# A nanobody against a Crinkler effector domain

A proline wedged between two aspartates marks the site studied here, an acidic patch of loops and helices. The target is a Crinkler effector protein N-terminal domain-containing protein from Glomeraceae, possibly just one domain of it. All structures and binding effects here are computed, not measured, and may be mistaken.

Target: MSNIAPTGALWCIIRENRSIFKITIGADNDLIDLRNVIKNVKPNYFANVDADELILWRTNVASNILRNKETAIEPYLNEKLEDPADTVGNTFQNVVGNNIRVIVGVPVTDFS

Starting nanobody: EVQLVESGGGLVQAGGSLRLSCAASGFTISSSSATWYRQAPGKEREWVAAIAYRGRIFYADSVKGRFTISRDNSKNTVYLQMNSLKPEDTAVYYCNVNGRVAPNVFEKYWGQGTQVTVSS

The two are predicted to dock like this:
């Protein structure tokens, strides 16, 4: 079984506003590296959130499903990524196309 | 055959120290990341210390300055030195190793856990 090449696109969605964006990251990078890349791609949105405070969930869903804001996102929040030393390559296998693989949230403080 | 064997747990007074070991066989730990998790009764499992395969080290805030993770490649073993132990550190401690078994293939392995009990 071949794995997806170590470097490639990984599609993400922000839980709170459904913004979809792409990042590039290597398979040998750890999940803290992933958080840093996410913050760097959306620096204004995450300006007051440290990268290590980002909440990440793994998923694999067609982007058009979650782009529809009438679709509830909560059913997709069942596989939280907590281990900072885990690797992108171990976490995301068979990455092809533009399916959403990462849901990104922030700690709940004030949503208004 | 891959095995992770944790050891070093036990009962210790608050303020004491324990050294946990996670000995690996069936793969080489030098090309793997390793993470110590703990789980107290009625709580979710949480990571406490990790070492990435390139050697970067991470600690949870609750253990920074008290716990030290290390890897001894000659013994194919990961250690967790726990100092200044508190009753809140009481939990089953698990070793999780994320091994690179081929250039683009990673496998994740868990130990069976070792109990740490810190009496006040």
């Amino acid at each position: 079984m071949s794995n997806i090449a170590p470097t490639g696109a990984l599609w993400c969605i922000i839980r709170e506003n459904r913004s979809i964006f792409k990042i590039t990251i290597g398979a040998d990078n750890d999940l803290i590296d992933l958080r840093n890349v996410i913050k760097n791609v959306k620096p204004n949105y995450f300006a007051n959130v440290d990268a290590d405070e980002l909440i990440l969930w793994r998923t694999n869903v067609a982007s058009n499903i979650l782009r529809n804001k009438e679709t509830a996102i909560e059913p997709y929040l069942n596989e939280k990524l907590e281990d900072p030393a885990d690797t992108v390559g171990n976490t995301f296998q068979n990455v092809v196309g533009n399916n959403i693989r990462v849901i990104v949230g922030v700690p709940v403080t004030d949503f208004s | 055959e891959v095995q992770l064997v944790e050891s070093g747990g036990g009962l210790v007074q608050a303020g004491g120290s324990l050294r946990l070991s996670c000995a690996a066989s069936g793969f080489t730990i030098s090309s793997s990341s390793a993470t110590w998790y703990r789980q107290a009764p009625g709580k979710e499992r949480e990571w406490v210390a990790a070492i990435a395969y390139r050697g970067r080290i991470f600690y949870a805030d609750s253990v920074k300055g008290r716990f030290t993770i290390s890897r001894d490649n000659s013994k194919n073993t990961v250690y967790l030195q726990m100092n200044s132990l508190k009753p809140e550190d009481t939990a089953v401690y698990y070793c999780n190793v994320n091994g690179r078994v081929a250039p683009n293939v990673f496998e994740k392995y868990w130990g069976q856990g070792t109990q740490v009990t810190v009496s006040s």

Numbering is sequential along each chain, not an antibody scheme. Each round alters the current lead, initially the starting nanobody, and substitutions carry forward only if the variant takes its place.

## Round 1: T35->N + R56->M

Problem: How does this variant bind compared with the current lead?

Solution: More weakly, by prediction, and without a reliable pose. In the lead, T35 in CDR1 hydrogen-bonds to target D83, and R56 in CDR2 forms salt bridges with target D30 and D33. Neutral methionine cannot pair with those charges, though the asparagine may also contribute.

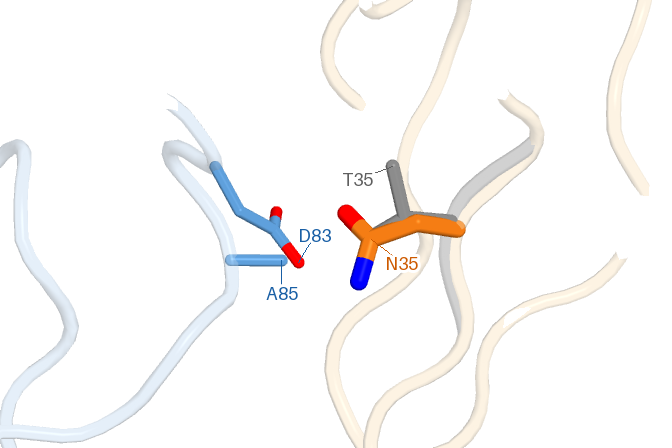
T35->N near target D83 and A85, overlaid on the earlier pose, with the old side chain gray, the new one orange and target residues blue. These views use one predicted model apiece and draw its polar contacts as dashes; only those that persist from model to model count as bonds in the text.

## Round 2: T35->Y + I51->Y

Problem: Do these substitutions favour binding or disfavour it?

Solution: The prediction disfavours it, and placement becomes uncertain. T35 fits against target D83, while I51 in CDR2 only grazes target A85. Two bulky rings may crowd the interface or disturb the nanobody itself.

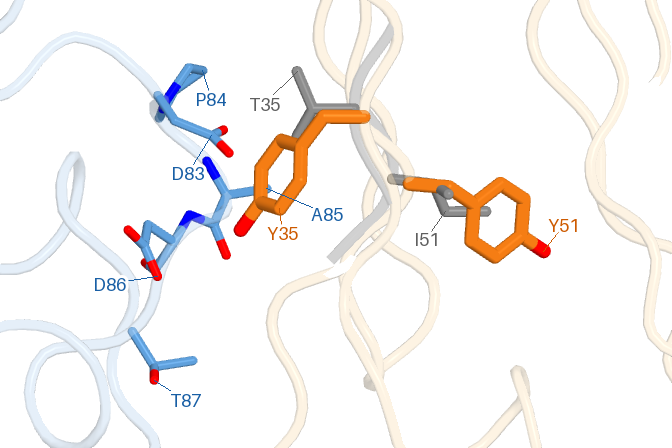
T35->Y + I51->Y overlaid on the earlier pose, near target D83 through T87.

## Round 3: R56->H + R100->K + K108->R

Problem: What would you expect from this variant against the target?

Solution: Expect weaker binding, with no dependable pose. All three original residues form salt bridges: R56 with target D30 and D33, and CDR3's R100 and K108 with target D28 and D86 respectively. Shorter, mostly uncharged histidine is a plausible cause, since the other swaps preserve charge.

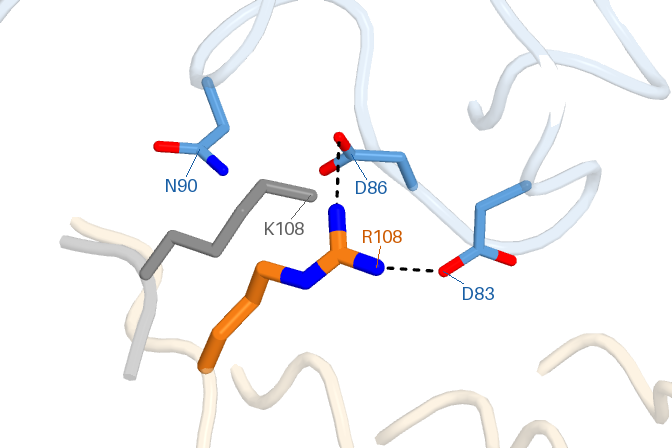
K108->R with target D83, D86 and N90.

## Round 4: A34->T + R54->K

Problem: What does this pair do to binding?

Solution: It strengthens predicted binding and becomes the current lead. Position 34 in CDR1 has no steady contact before or after, and position 54 in CDR2 shifts from brushing target D28 to brushing target N29. Binder N98 gains a hydrogen bond to target T87, suggesting an indirect benefit.

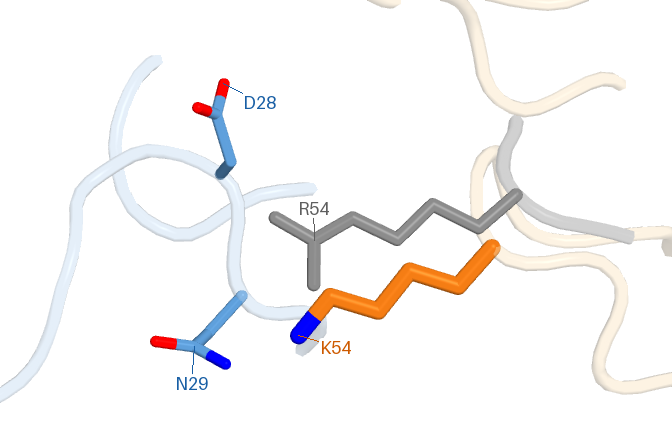
R54->K with target D28 and N29.

## Round 5: A52->F + F106->L

Problem: How does this variant compare with the current lead?

Solution: It is predicted to bind far more weakly, and no clear pose emerges. F106 in CDR3 rests across target A27, T87, G89 and N90, a surface leucine may cover poorly. A52 in CDR2 lies near target D30 and A85, perhaps too near for a ring.

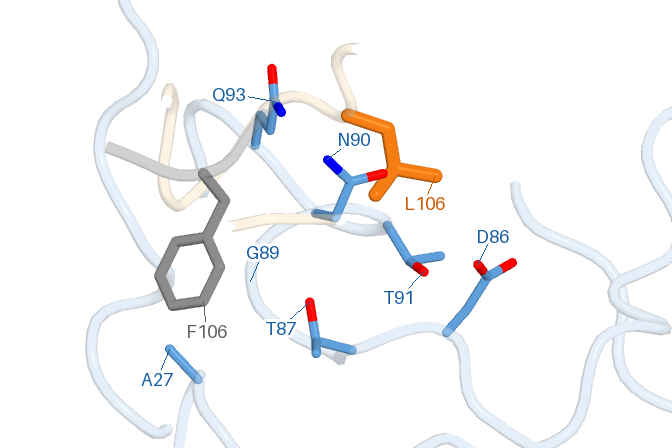
F106->L overlaid on the earlier pose, near target A27, T87, G89 and N90.

## Round 6: Y53->F + N98->E

Problem: Does this pair favour binding or disfavour it?

Solution: It strongly disfavours predicted binding, leaving the pose unresolved. Y53 in CDR2 lies against target D28, and N98 in CDR3 hydrogen-bonds to target D86 and T87. Glutamate would put negative charge beside an aspartate, which seems costlier than losing a tyrosine hydroxyl.

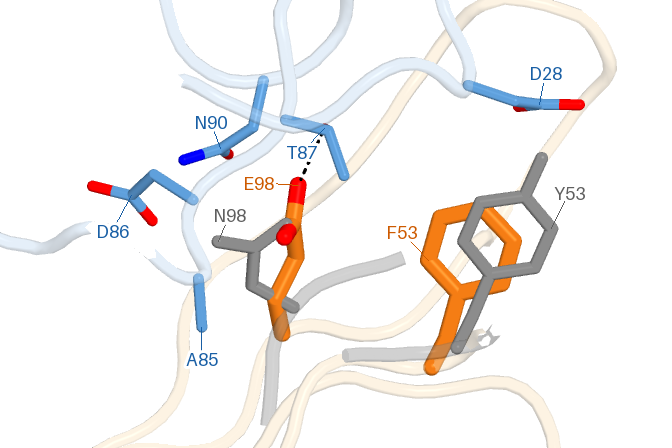
Y53->F + N98->E with target D28, D86, T87 and N90.

## Round 7: F58->E + N104->D + F106->M

Problem: What would you expect from these substitutions?

Solution: Expect weaker binding, and no settled placement. F58 in CDR2 covers target I32, P84 and A85, a nonpolar patch ill suited to glutamate. The variant also loses the F106 ring and puts an acid at CDR3 position 104, which had grazed target A5. Any of these could matter.

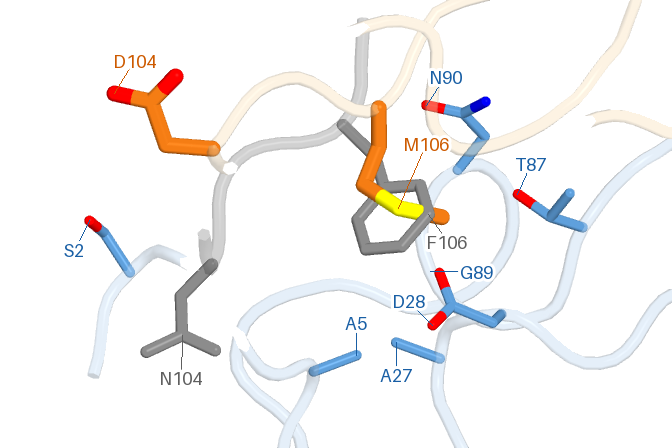
F106->M + N104->D with target A5, A27, D28, G89 and N90.

## Round 8: A50->F + E107->L + K108->L

Problem: What do these substitutions do to binding?

Solution: They sharply weaken predicted binding, with no trustworthy pose. Leucine cannot keep K108's salt bridge to target D86, and phenylalanine may not fit where CDR2's A50 skims target D83 and A85. E107 in CDR3 bonds to target N90 through backbone, so its side chain's role is less clear.

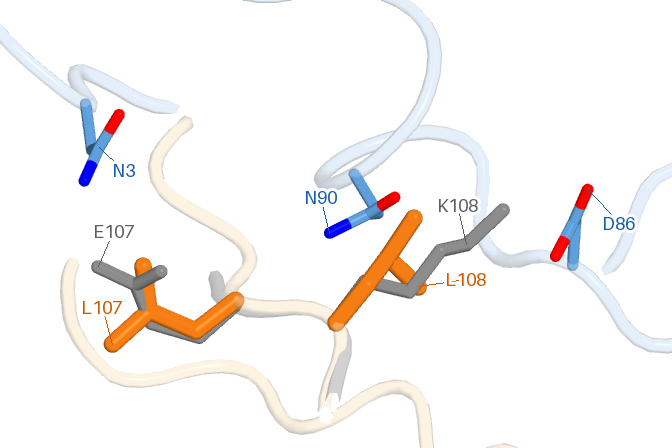
E107->L + K108->L overlaid on the earlier pose, near target N3, D86 and N90.

## Round 9: N96->E + F106->T

Problem: How does this variant bind relative to the current lead?

Solution: Much more weakly in the model, which cannot place it securely. N96 in CDR3 sits near target D83 and D86, which would probably repel glutamate. Small threonine also gives up the broad face of F106.

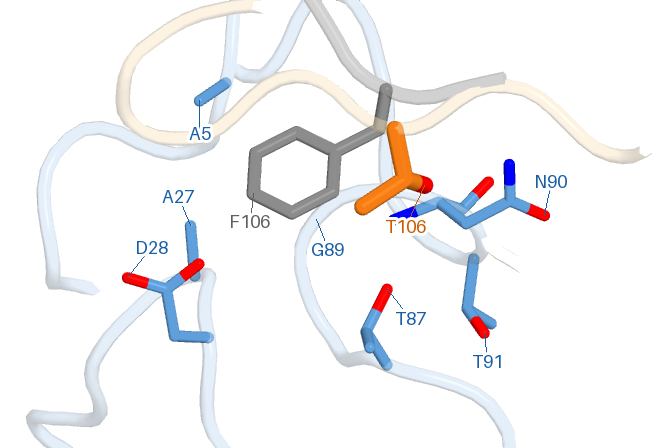
F106->T overlaid on the earlier pose, near target A27, T87, G89 and N90.

## Round 10: A50->V + R56->M

Problem: Do these substitutions favour binding or disfavour it?

Solution: The prediction heavily disfavours it and yields no firm pose. Methionine again removes the charge facing target D30 and D33, while branched valine may crowd target D83 and A85.

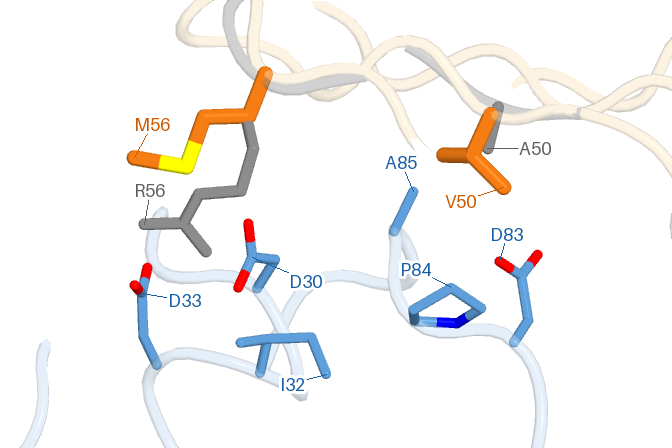
A50->V + R56->M overlaid on the earlier pose, near target D30, D33, D83 and A85.

## Round 11: I29->V + A52->S + F58->Y

Problem: What would you expect from this variant?

Solution: Expect stronger binding; it becomes the current lead. Y58 keeps the ring contacts with target I32, P84 and A85 and adds a hydrogen bond to target D30. That plausibly helps, although it is not tested alone. Position 52 still skims target D30 and A85, and CDR1 position 29 stays without steady contact.

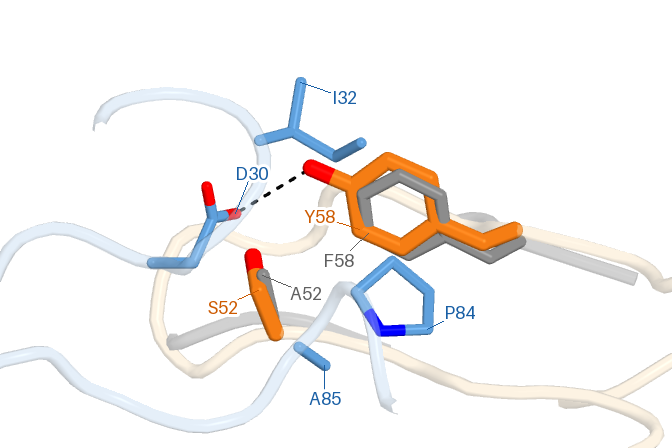
F58->Y + A52->S with target D30, I32, P84 and A85.

## Round 12: R100->K + E107->D

Problem: What does this pair do to binding?

Solution: It weakens predicted binding. K100 keeps the salt bridge to target D28, but D107 loses the backbone hydrogen bond to target N90, perhaps because the loop shifts. A new salt bridge from binder K54 to target D33 apparently does not compensate.

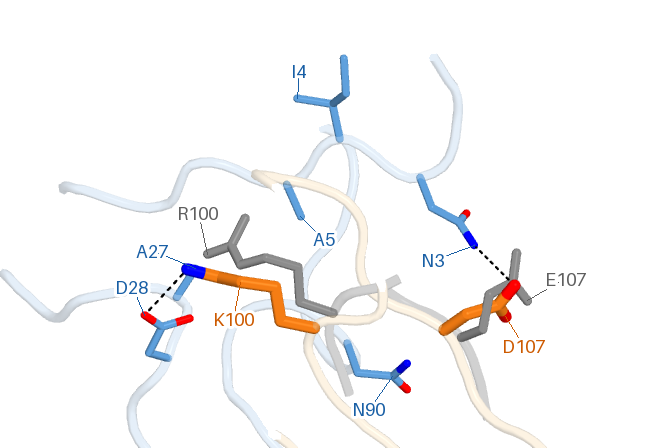
R100->K + E107->D with target A27, D28 and N90.

## Round 13: S52->L + R100->Q

Problem: How does this variant compare with the current lead?

Solution: Its computed binding is far weaker and its pose uncertain. Glutamine lacks the charge that pairs R100 with target D28, and leucine may be too large beside target D30 and A85.

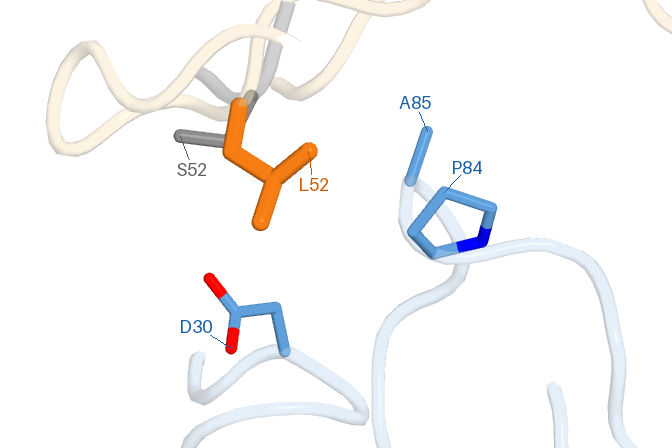
S52->L with target D30, P84 and A85.

## Round 14: R56->Y + F106->W + K108->R

Problem: Does this set favour binding or disfavour it?

Solution: It strongly disfavours predicted binding, with no convincing placement. Tyrosine forfeits the salt bridges of R56. Tryptophan may overfill F106's space, which now includes target D28, and arginine changes the shape of the charge facing target D86. Their effects cannot be separated.

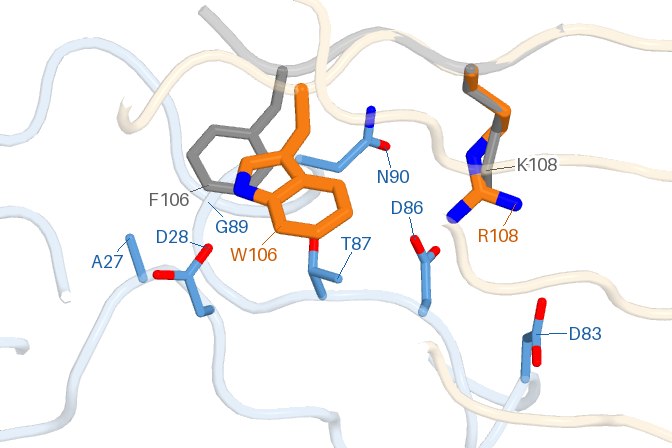
F106->W + K108->R overlaid on the earlier pose, near target D28, D86, G89 and N90.

## Round 15: S32->A + Y53->L

Problem: What would you expect from this pair?

Solution: Expect stronger binding, making this the current lead. L53 retains contact with target D28 and also reaches target T87, while CDR1 position 32 has no steady contact either way. Binder S52 settles against target D30 and A85, and binder K54 hydrogen-bonds to target N29, although binder S33 stops packing against target A85. The smaller leucine may let CDR2 sit closer.

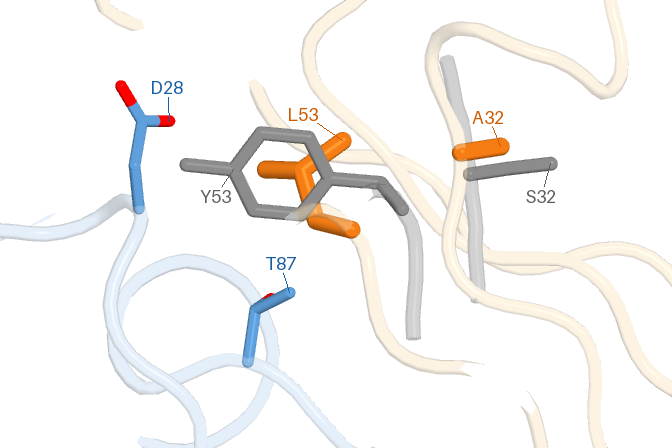
S32->A + Y53->L with target D28 and T87.

## Round 16: R100->K + N104->G

Problem: What do these substitutions do to binding?

Solution: Nothing notable; predicted binding holds steady and the lead stays. K100 still pairs with target D28. Glycine trades N104's packing against target I4 and backbone hydrogen bond with target A5 for glancing contacts. Binder K54 and F106 lose hydrogen bonds to target N29 and Q93, while binder S33 regains packing with target A85. The lost contacts seem dispensable here.

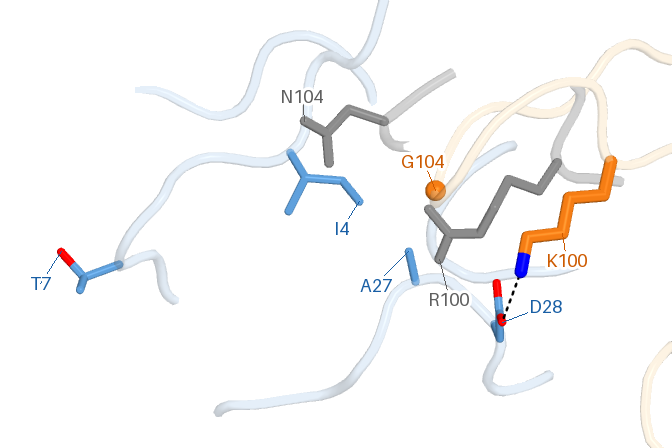
R100->K + N104->G with target I4, T7, A27 and D28.

## Round 17: S33->R + N104->G

Problem: How does this variant bind compared with the current lead?

Solution: Far more weakly, by prediction. R33 in CDR1 forms salt bridges with target D83 and D86 but loses serine's hydrogen bond to the target A85 backbone. G104 only grazes target N3, binder S52 loses packing with target D30, and the bonds to target N29 and Q93 vanish again. Since glycine was tolerated in round 16, arginine is the likelier cause, perhaps too bulky despite its suitable charge.

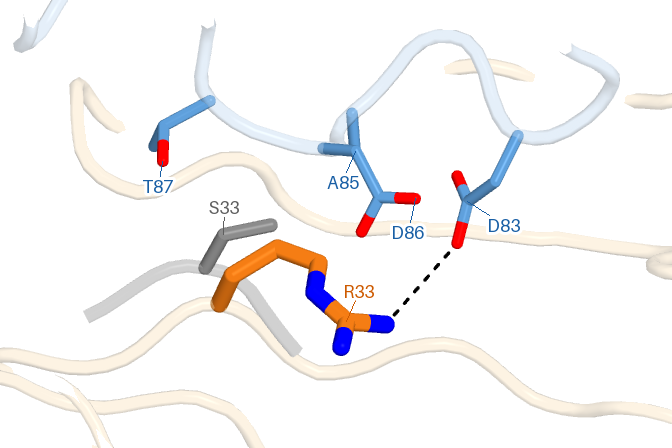
S33->R with target D83, A85, D86 and T87.

## What this target wants

The best design comes from round 15 and carries I29->V + S32->A + A34->T + A52->S + Y53->L + R54->K + F58->Y. It is predicted to bind far better than the start, with moderate confidence in the interface.

Final nanobody: EVQLVESGGGLVQAGGSLRLSCAASGFTVSSASTTWYRQAPGKEREWVAAISLKGRIYYADSVKGRFTISRDNSKNTVYLQMNSLKPEDTAVYYCNVNGRVAPNVFEKYWGQGTQVTVSS

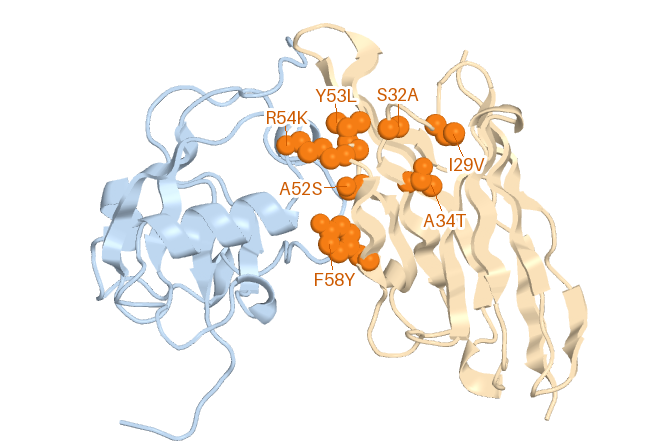
The final complex, with the target pale blue, the binder pale orange and the changed side chains as orange spheres.

The predictions favor positive charges at the binder's R56, facing target D30 and D33, at position 100, facing target D28, and at K108, facing target D86. Lysine appears acceptable at 100. Compact polar residues suit the middle: binder S33, T35 and N98 bond to target A85, D83 and D86 respectively, supported by framework Y37 and W47 against target E82 through P84.

For packing, they favor binder Y58 over target I32, P84 and A85, with a hydrogen bond to target D30, along with L53 by target D28 and T87, and F106 across target G89 and N90.

Most substitutions come in groups, so the cautions are inferences: avoid removing the positive charges, adding acids at binder positions 58, 96 or 98, replacing F106, or adding bulk at 33, 35, 50 or 52. Even on this acidic surface, an extra positive charge appears to need room to fit.